# Shaping a nanobody against an Azospirillum carrier domain

A methionine sits amid a greasy helical patch on the target, a carrier domain-containing protein from an unclassified Azospirillum. Acidic residues lie nearby. All structures and outcomes here are computed, and real binding may differ.

Target: MIVTQLVATVLKVEPSSVTSETSMKTTPEWDSLRHMELILAIEDRFGLILDGDEIACMTTVGSIHDVLRLKGVMQ

Starting nanobody: QVQLQESGGGLVQAGGSLRLSCAASGTLSDMRFLGWYRQAPGKERELVAGILNPDIIAYADSVKSRFTISRDNAKNTVYLQMNSLKPEDTAVYYCAARIRTIRGGFYWGQGTQVTVSS

Predicted starting complex, target first:
């Protein structure tokens, strides 16, 4: 939901095309520059500063949710 | 509050080089993000190079290997070295920053014009 909307906005893709399996590996729009922009959007929306290890793991919508849950900002 | 001021723009022939500078009034190590955007006539502003502090750097594919972003924390200055310039690089270039400790928007410079003639 919120993560899906952020991903769709940053990547400039249709929200309906974004699923928990959407990944950097399979999504041409999700390159390293867009990844940087996505991290900024997530940090801004949730009031976080993510470290390099967390960022390296956040390569799918599912893993983004997992990191956010671990940091206590999502159910 | 952070103030950013760009310099180093100008007219250059294709194949040439320019170095853009961005002087910041705040301490650069306090910034979460430092970046260079550009906006060509009739186009949306786009990020071309960015640093997520401390060490994550990324570039747009269109400028990769030709542009280098760097910073000098002692001088509170961010640089964009632009080599092998093409007419397609013609744009207003903006410096941008986000503060590490405050949720919110970006701080922007006023922009500097870069024009690459063929």

Numbering runs sequentially along each chain, without an antibody scheme. Each candidate makes substitutions in the template, the best nanobody so far.

## R to K at position 98

In CDR3, R98 hydrogen-bonds to the backbone of target L40 and rests against target D44. Is a colleague right to expect weaker binding with lysine?

No, predicted binding strengthens, and this becomes the template. K98 trades the hydrogen bond for a salt bridge with D44, probably the source of the gain.

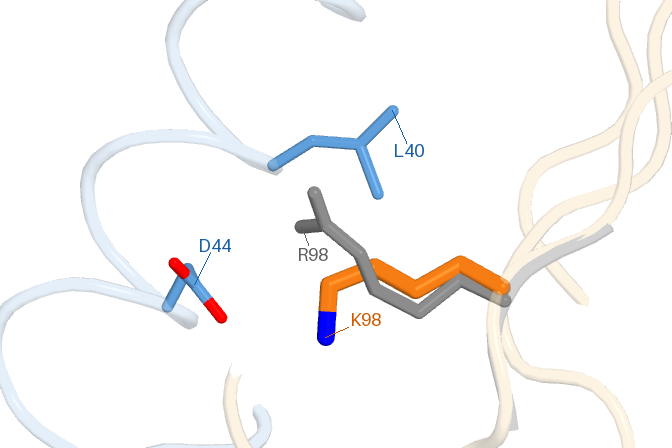
R to K at position 98 near target L40 and D44, with the old side chain gray, the new orange and target residues blue. Here and below, any dashes link polar atoms that lie close in one sampled model; the text follows the consensus of the predictions, so the two can differ.

## K to H at position 98

K98 pairs with target D44. Does predicted binding drop with histidine?

Yes, it drops. H98 touches target L40 instead, and is probably too short and too weakly charged to keep the salt bridge.

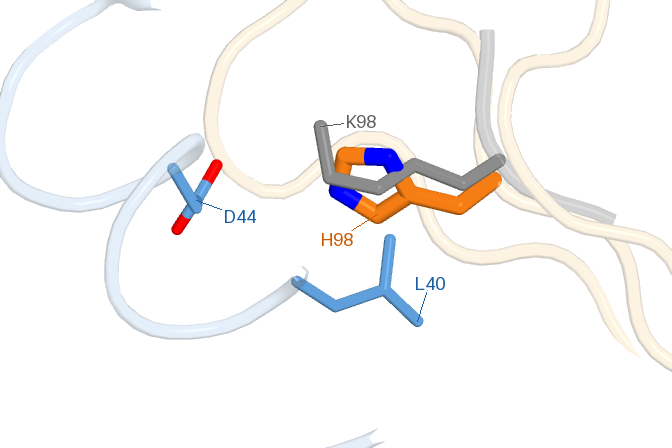
K to H at position 98, with target L40 and D44.

## F to P at position 33

In CDR1, F33 lies against target M36, the central methionine, and L40. How would proline change the modelled interaction?

It would weaken it greatly, leaving no reliable pose. Proline likely removes hydrophobic cover and may distort the loop.

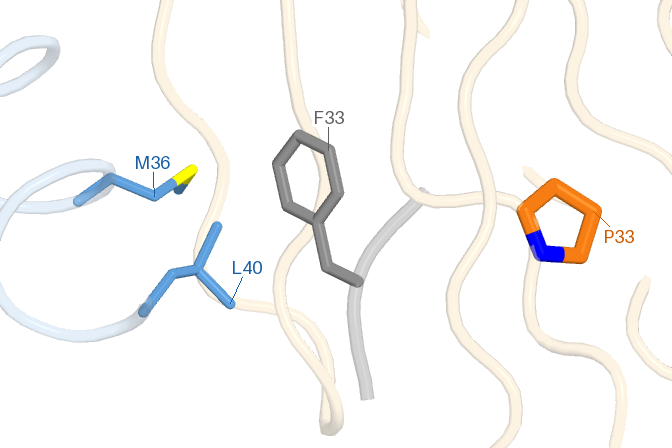
F to P at position 33, overlaid on the template's pose, with target M36 and L40.

## L to F at position 52, A to T at position 58

In CDR2, L52 meets target M36, I39 and L40, while A58 meets target S32, L33 and M36. Is this candidate expected to bind better or worse?

Much worse. F52 keeps the same partners, while T58 hydrogen-bonds to S32 but loses L33. Either larger side chain may crowd the helix.

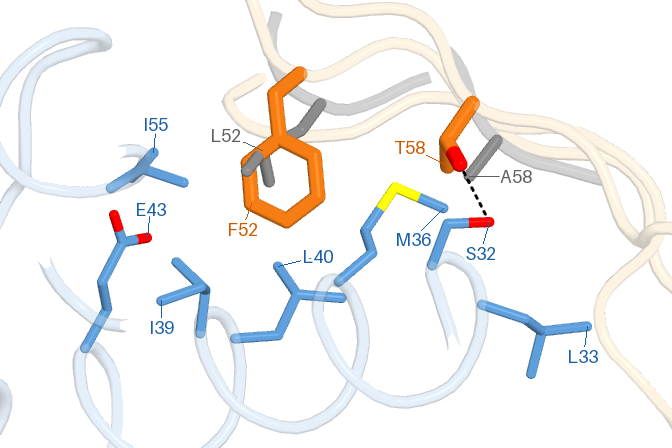
L to F at position 52 and A to T at position 58, with target residues including S32, L33, M36 and L40.

## I to R at position 57, A to M at position 58

I57 grazes target M36, and A58 nestles against target S32, L33 and M36. Is it true that this pair weakens predicted binding?

Yes, greatly. R57 finds no steady partner, and M58 loses L33. Position 58 may have little room, though neither enlargement there is tested alone.

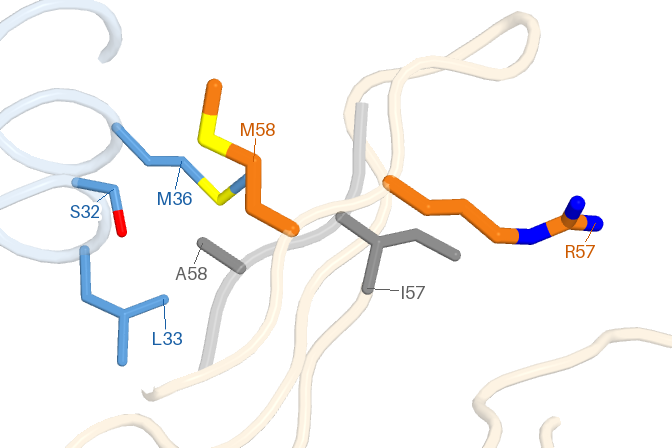
I to R at position 57 and A to M at position 58, with target S32, L33 and M36.

## P to G at position 54, T to V at position 101

Neither P54 in CDR2 nor T101 in CDR3 steadily touches the target. Does predicted binding fall?

No, it climbs, and both substitutions enter the template. G54 makes no steady contact, and V101 brushes target I49. Binder I102 and R103 now reach target G47, and R103 hydrogen-bonds to the backbone of target R45. Resettling of CDR3 may outweigh two losses: the K98 salt bridge and A58's contact with target M36.

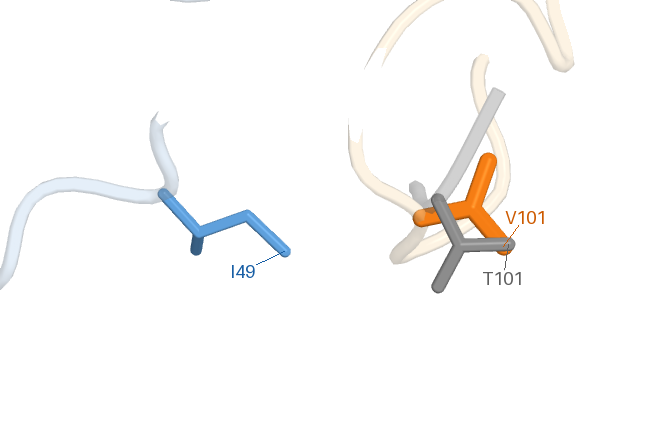
T to V at position 101, with target I49.

## I to F at position 56

In CDR2, I56 skims target M36 and I55. What would phenylalanine do to the modelled interaction?

Probably little, so the template stays. F56 lies against target S32, H35 and M36, but these added contacts bring no evident gain.

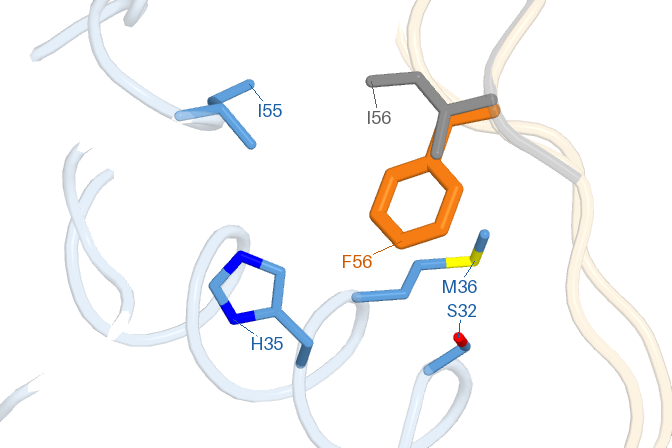
I to F at position 56, with target S32, H35, M36 and I55.

## R to N at position 100, I to P at position 102

R100 grazes target I49, and I102 rests on target G47. Should we expect better or worse binding?

Better, and both substitutions are carried forward. N100 still grazes I49, P102 covers both G47 and I49, and binder A58 regains target M36. Proline may stiffen CDR3 in a useful shape, but the credit cannot be divided.

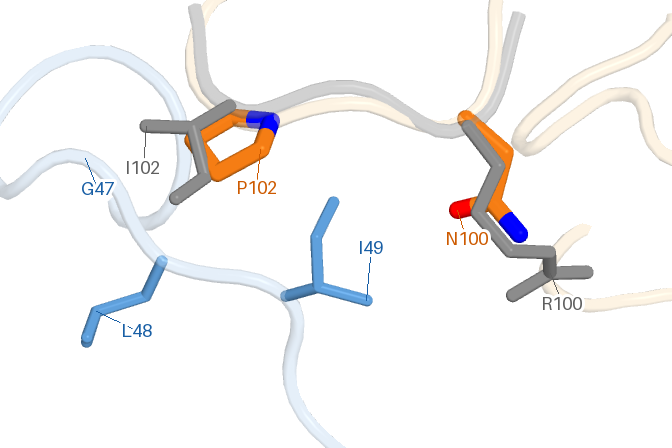
R to N at position 100 and I to P at position 102, with target G47, L48 and I49.

## I to L at positions 51 and 56

I51 skims target M36, while I56 now sits against target I55. Would a colleague be right to predict weaker binding?

Yes. L51 still skims M36, and L56 only brushes M36 and I55. The altered branching may loosen CDR2's fit.

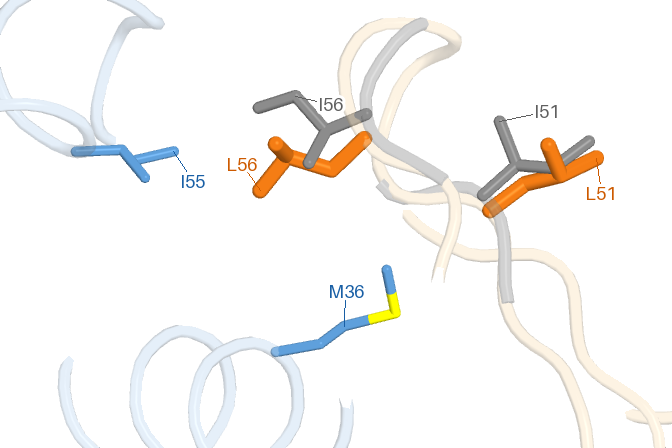
I to L at positions 51 and 56, with target M36 and I55.

## N to G at position 53, R to N at position 103

N53 grazes target G52. R103 hydrogen-bonds to the backbone of target D44 and R45 and lies against D44 and G47. Does predicted binding decline?

It does. G53 has no steady contact, and N103 keeps only the bond to D44. Lost reach or a floppier CDR2 could be responsible.

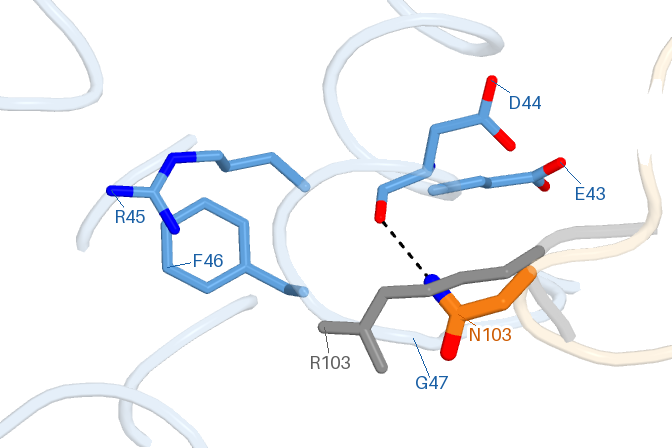
R to N at position 103, with target residues including D44, R45 and G47.

## I to F at position 56, R to N at position 103

I56 touches target I55, and R103 spans target D44, R45 and G47. How would this pairing change the modelled interaction?

Hardly at all, so the template stands. N103 again holds only D44, but F56 adds target S32, H35 and M36. Binder K98 gains a salt bridge to target E43, and binder F106 meets target L40. These gains may compensate, or the previous decline may stem mainly from position 53.

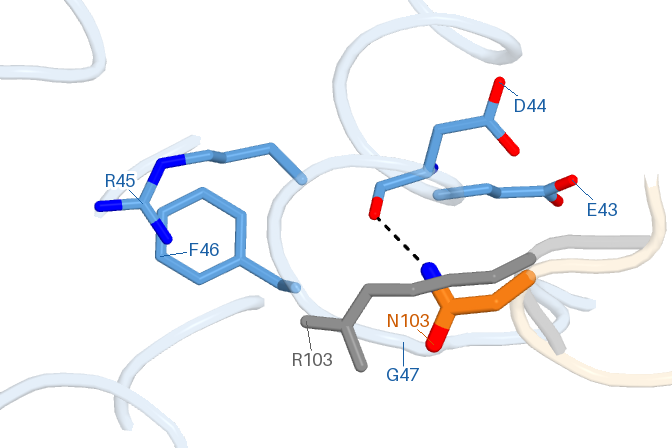
R to N at position 103, with target residues including E43, D44 and R45.

## R to E at position 32, N to R at position 100

In CDR1, R32 forms a salt bridge with target E43, leans on target I49 and hydrogen-bonds to the backbone of target L50. N100 brushes I49. Is predicted binding better or worse?

Far worse. R100 leans on I49 and binder K98 pairs with E43, but E32 loses the arginine's contacts and puts negative charge beside E43. Repulsion is the likelier culprit, since earlier templates tolerate R100.

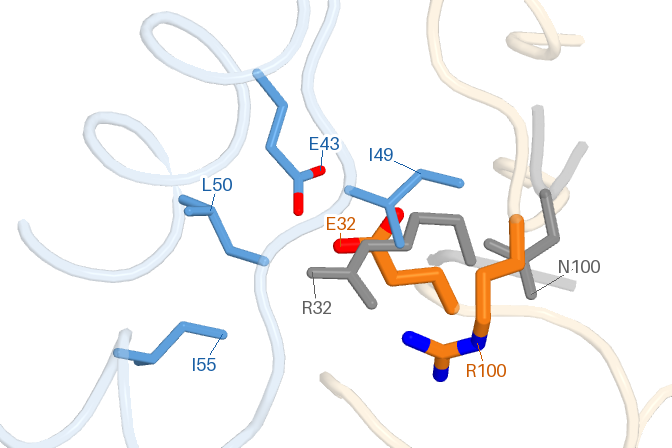
R to E at position 32 and N to R at position 100, with target E43, I49, L50 and I55.

## I to Y at position 51, I to L at position 57

Both isoleucines lightly touch target M36. Is it fair to expect poorer binding?

Yes, the predicted loss is large. Both replacements still skim M36, so the contacts do not explain it.

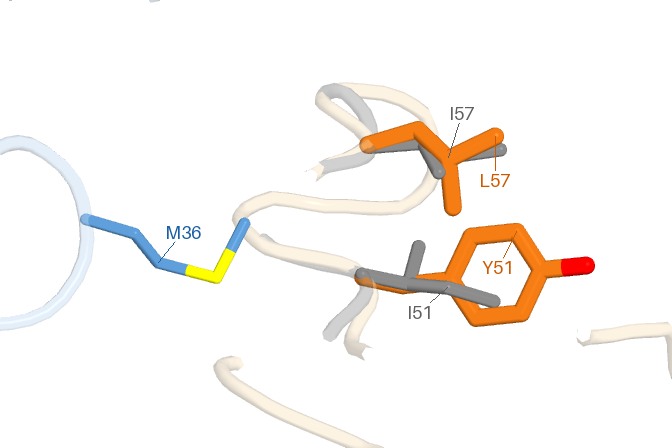
I to Y at position 51 and I to L at position 57, with target M36.

## N to S at position 53, R to F at position 103

N53 skims target G52, and R103 bonds to the backbone of target D44 and R45. Does predicted binding slip?

Yes, it falls. S53 has no steady partner, and F103 lies against target D44, F46 and G47 without hydrogen bonds. Binder L52 and I56 also lose target I39 and I55, respectively. Either substitution could be responsible.

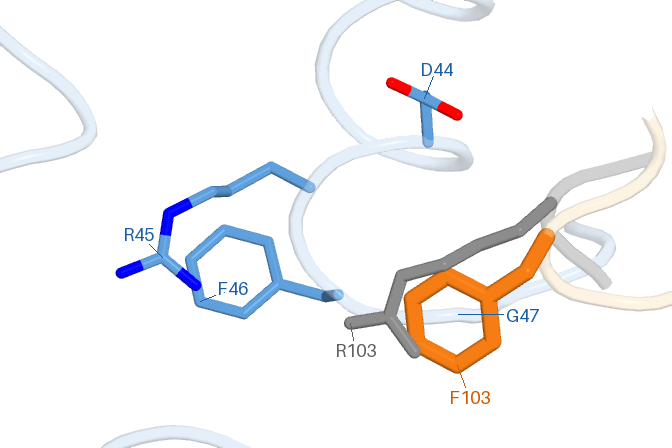
R to F at position 103, with target D44, R45, F46 and G47.

## G to T at position 50

In CDR2, G50 is in slight contact with target M36. How would threonine alter the modelled interaction?

It would weaken it. Binder T50 and I56 press on M36, while F33 and A58 lose it. Glycine apparently leaves room for the methionine to settle among its partners.

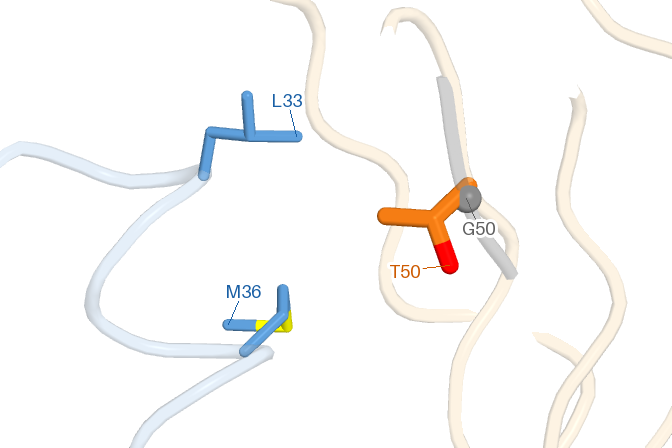
G to T at position 50, with target L33 and M36.

## F to V at position 33, N to V at position 100

F33 covers target M36 and L40, and N100 grazes target I49. Is this candidate predicted to bind better or worse?

Much worse. V100 rests on I49, but V33 reaches only L40. Binder R32 loses I49, and binder L52 loses target I39 and L40. Valine may be too small at position 33, though its effect is not isolated.

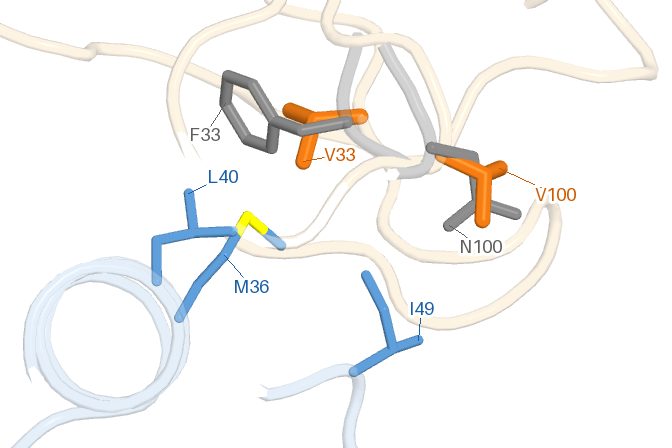
F to V at position 33 and N to V at position 100, with target M36, L40 and I49.

## F to I at position 33

F33 spans target M36 and L40. Is a colleague right that isoleucine lowers predicted affinity?

Yes. I33 keeps both partners, and binder K98 gains L40 and a salt bridge to target D44, yet binder L52 loses target I39 and L40. The aromatic ring seems to support its neighbor's fit.

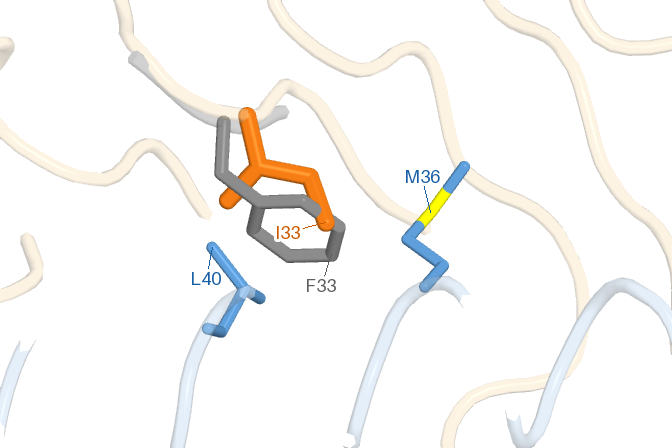
F to I at position 33, with target M36 and L40.

## What this target wants

The best design carries G54, K98, N100, V101 and P102. It is predicted to bind far better than the start, with a confidently modelled interface.

Final nanobody: QVQLQESGGGLVQAGGSLRLSCAASGTLSDMRFLGWYRQAPGKERELVAGILNGDIIAYADSVKSRFTISRDNAKNTVYLQMNSLKPEDTAVYYCAAKINVPRGGFYWGQGTQVTVSS

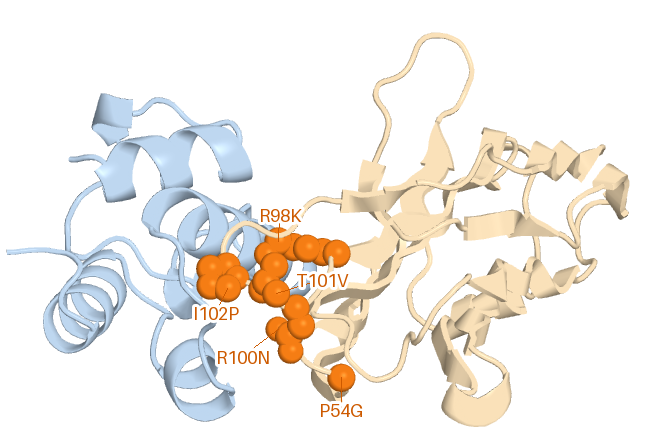
The final complex, with the target pale blue, the binder pale orange and side chains that differ from the start as orange spheres.

The predictions favor a snug hydrophobic fit around target M36 and L40: aromatic F33, aliphatic L52, tiny G50 and probably small A58 on the binder. They also favor positive R32 facing target E43. In CDR3, P102 covers target G47 and I49, while R103 donates backbone hydrogen bonds but can be replaced in some company. Lysine is the preferred residue of those tried at position 98, although its salt bridge does not persist.

In the framework, binder E44 pairs with target K12, binder L47 meets target L33 and E37, and binder D61 sits near like-charged target D31; all three are untested.

The predictions argue against crowding M36, shrinking F33 or placing an acid beside E43. They also suggest caution at binder I51, N53 and I57, where every paired substitution lowers predicted binding despite the slight contacts these residues make.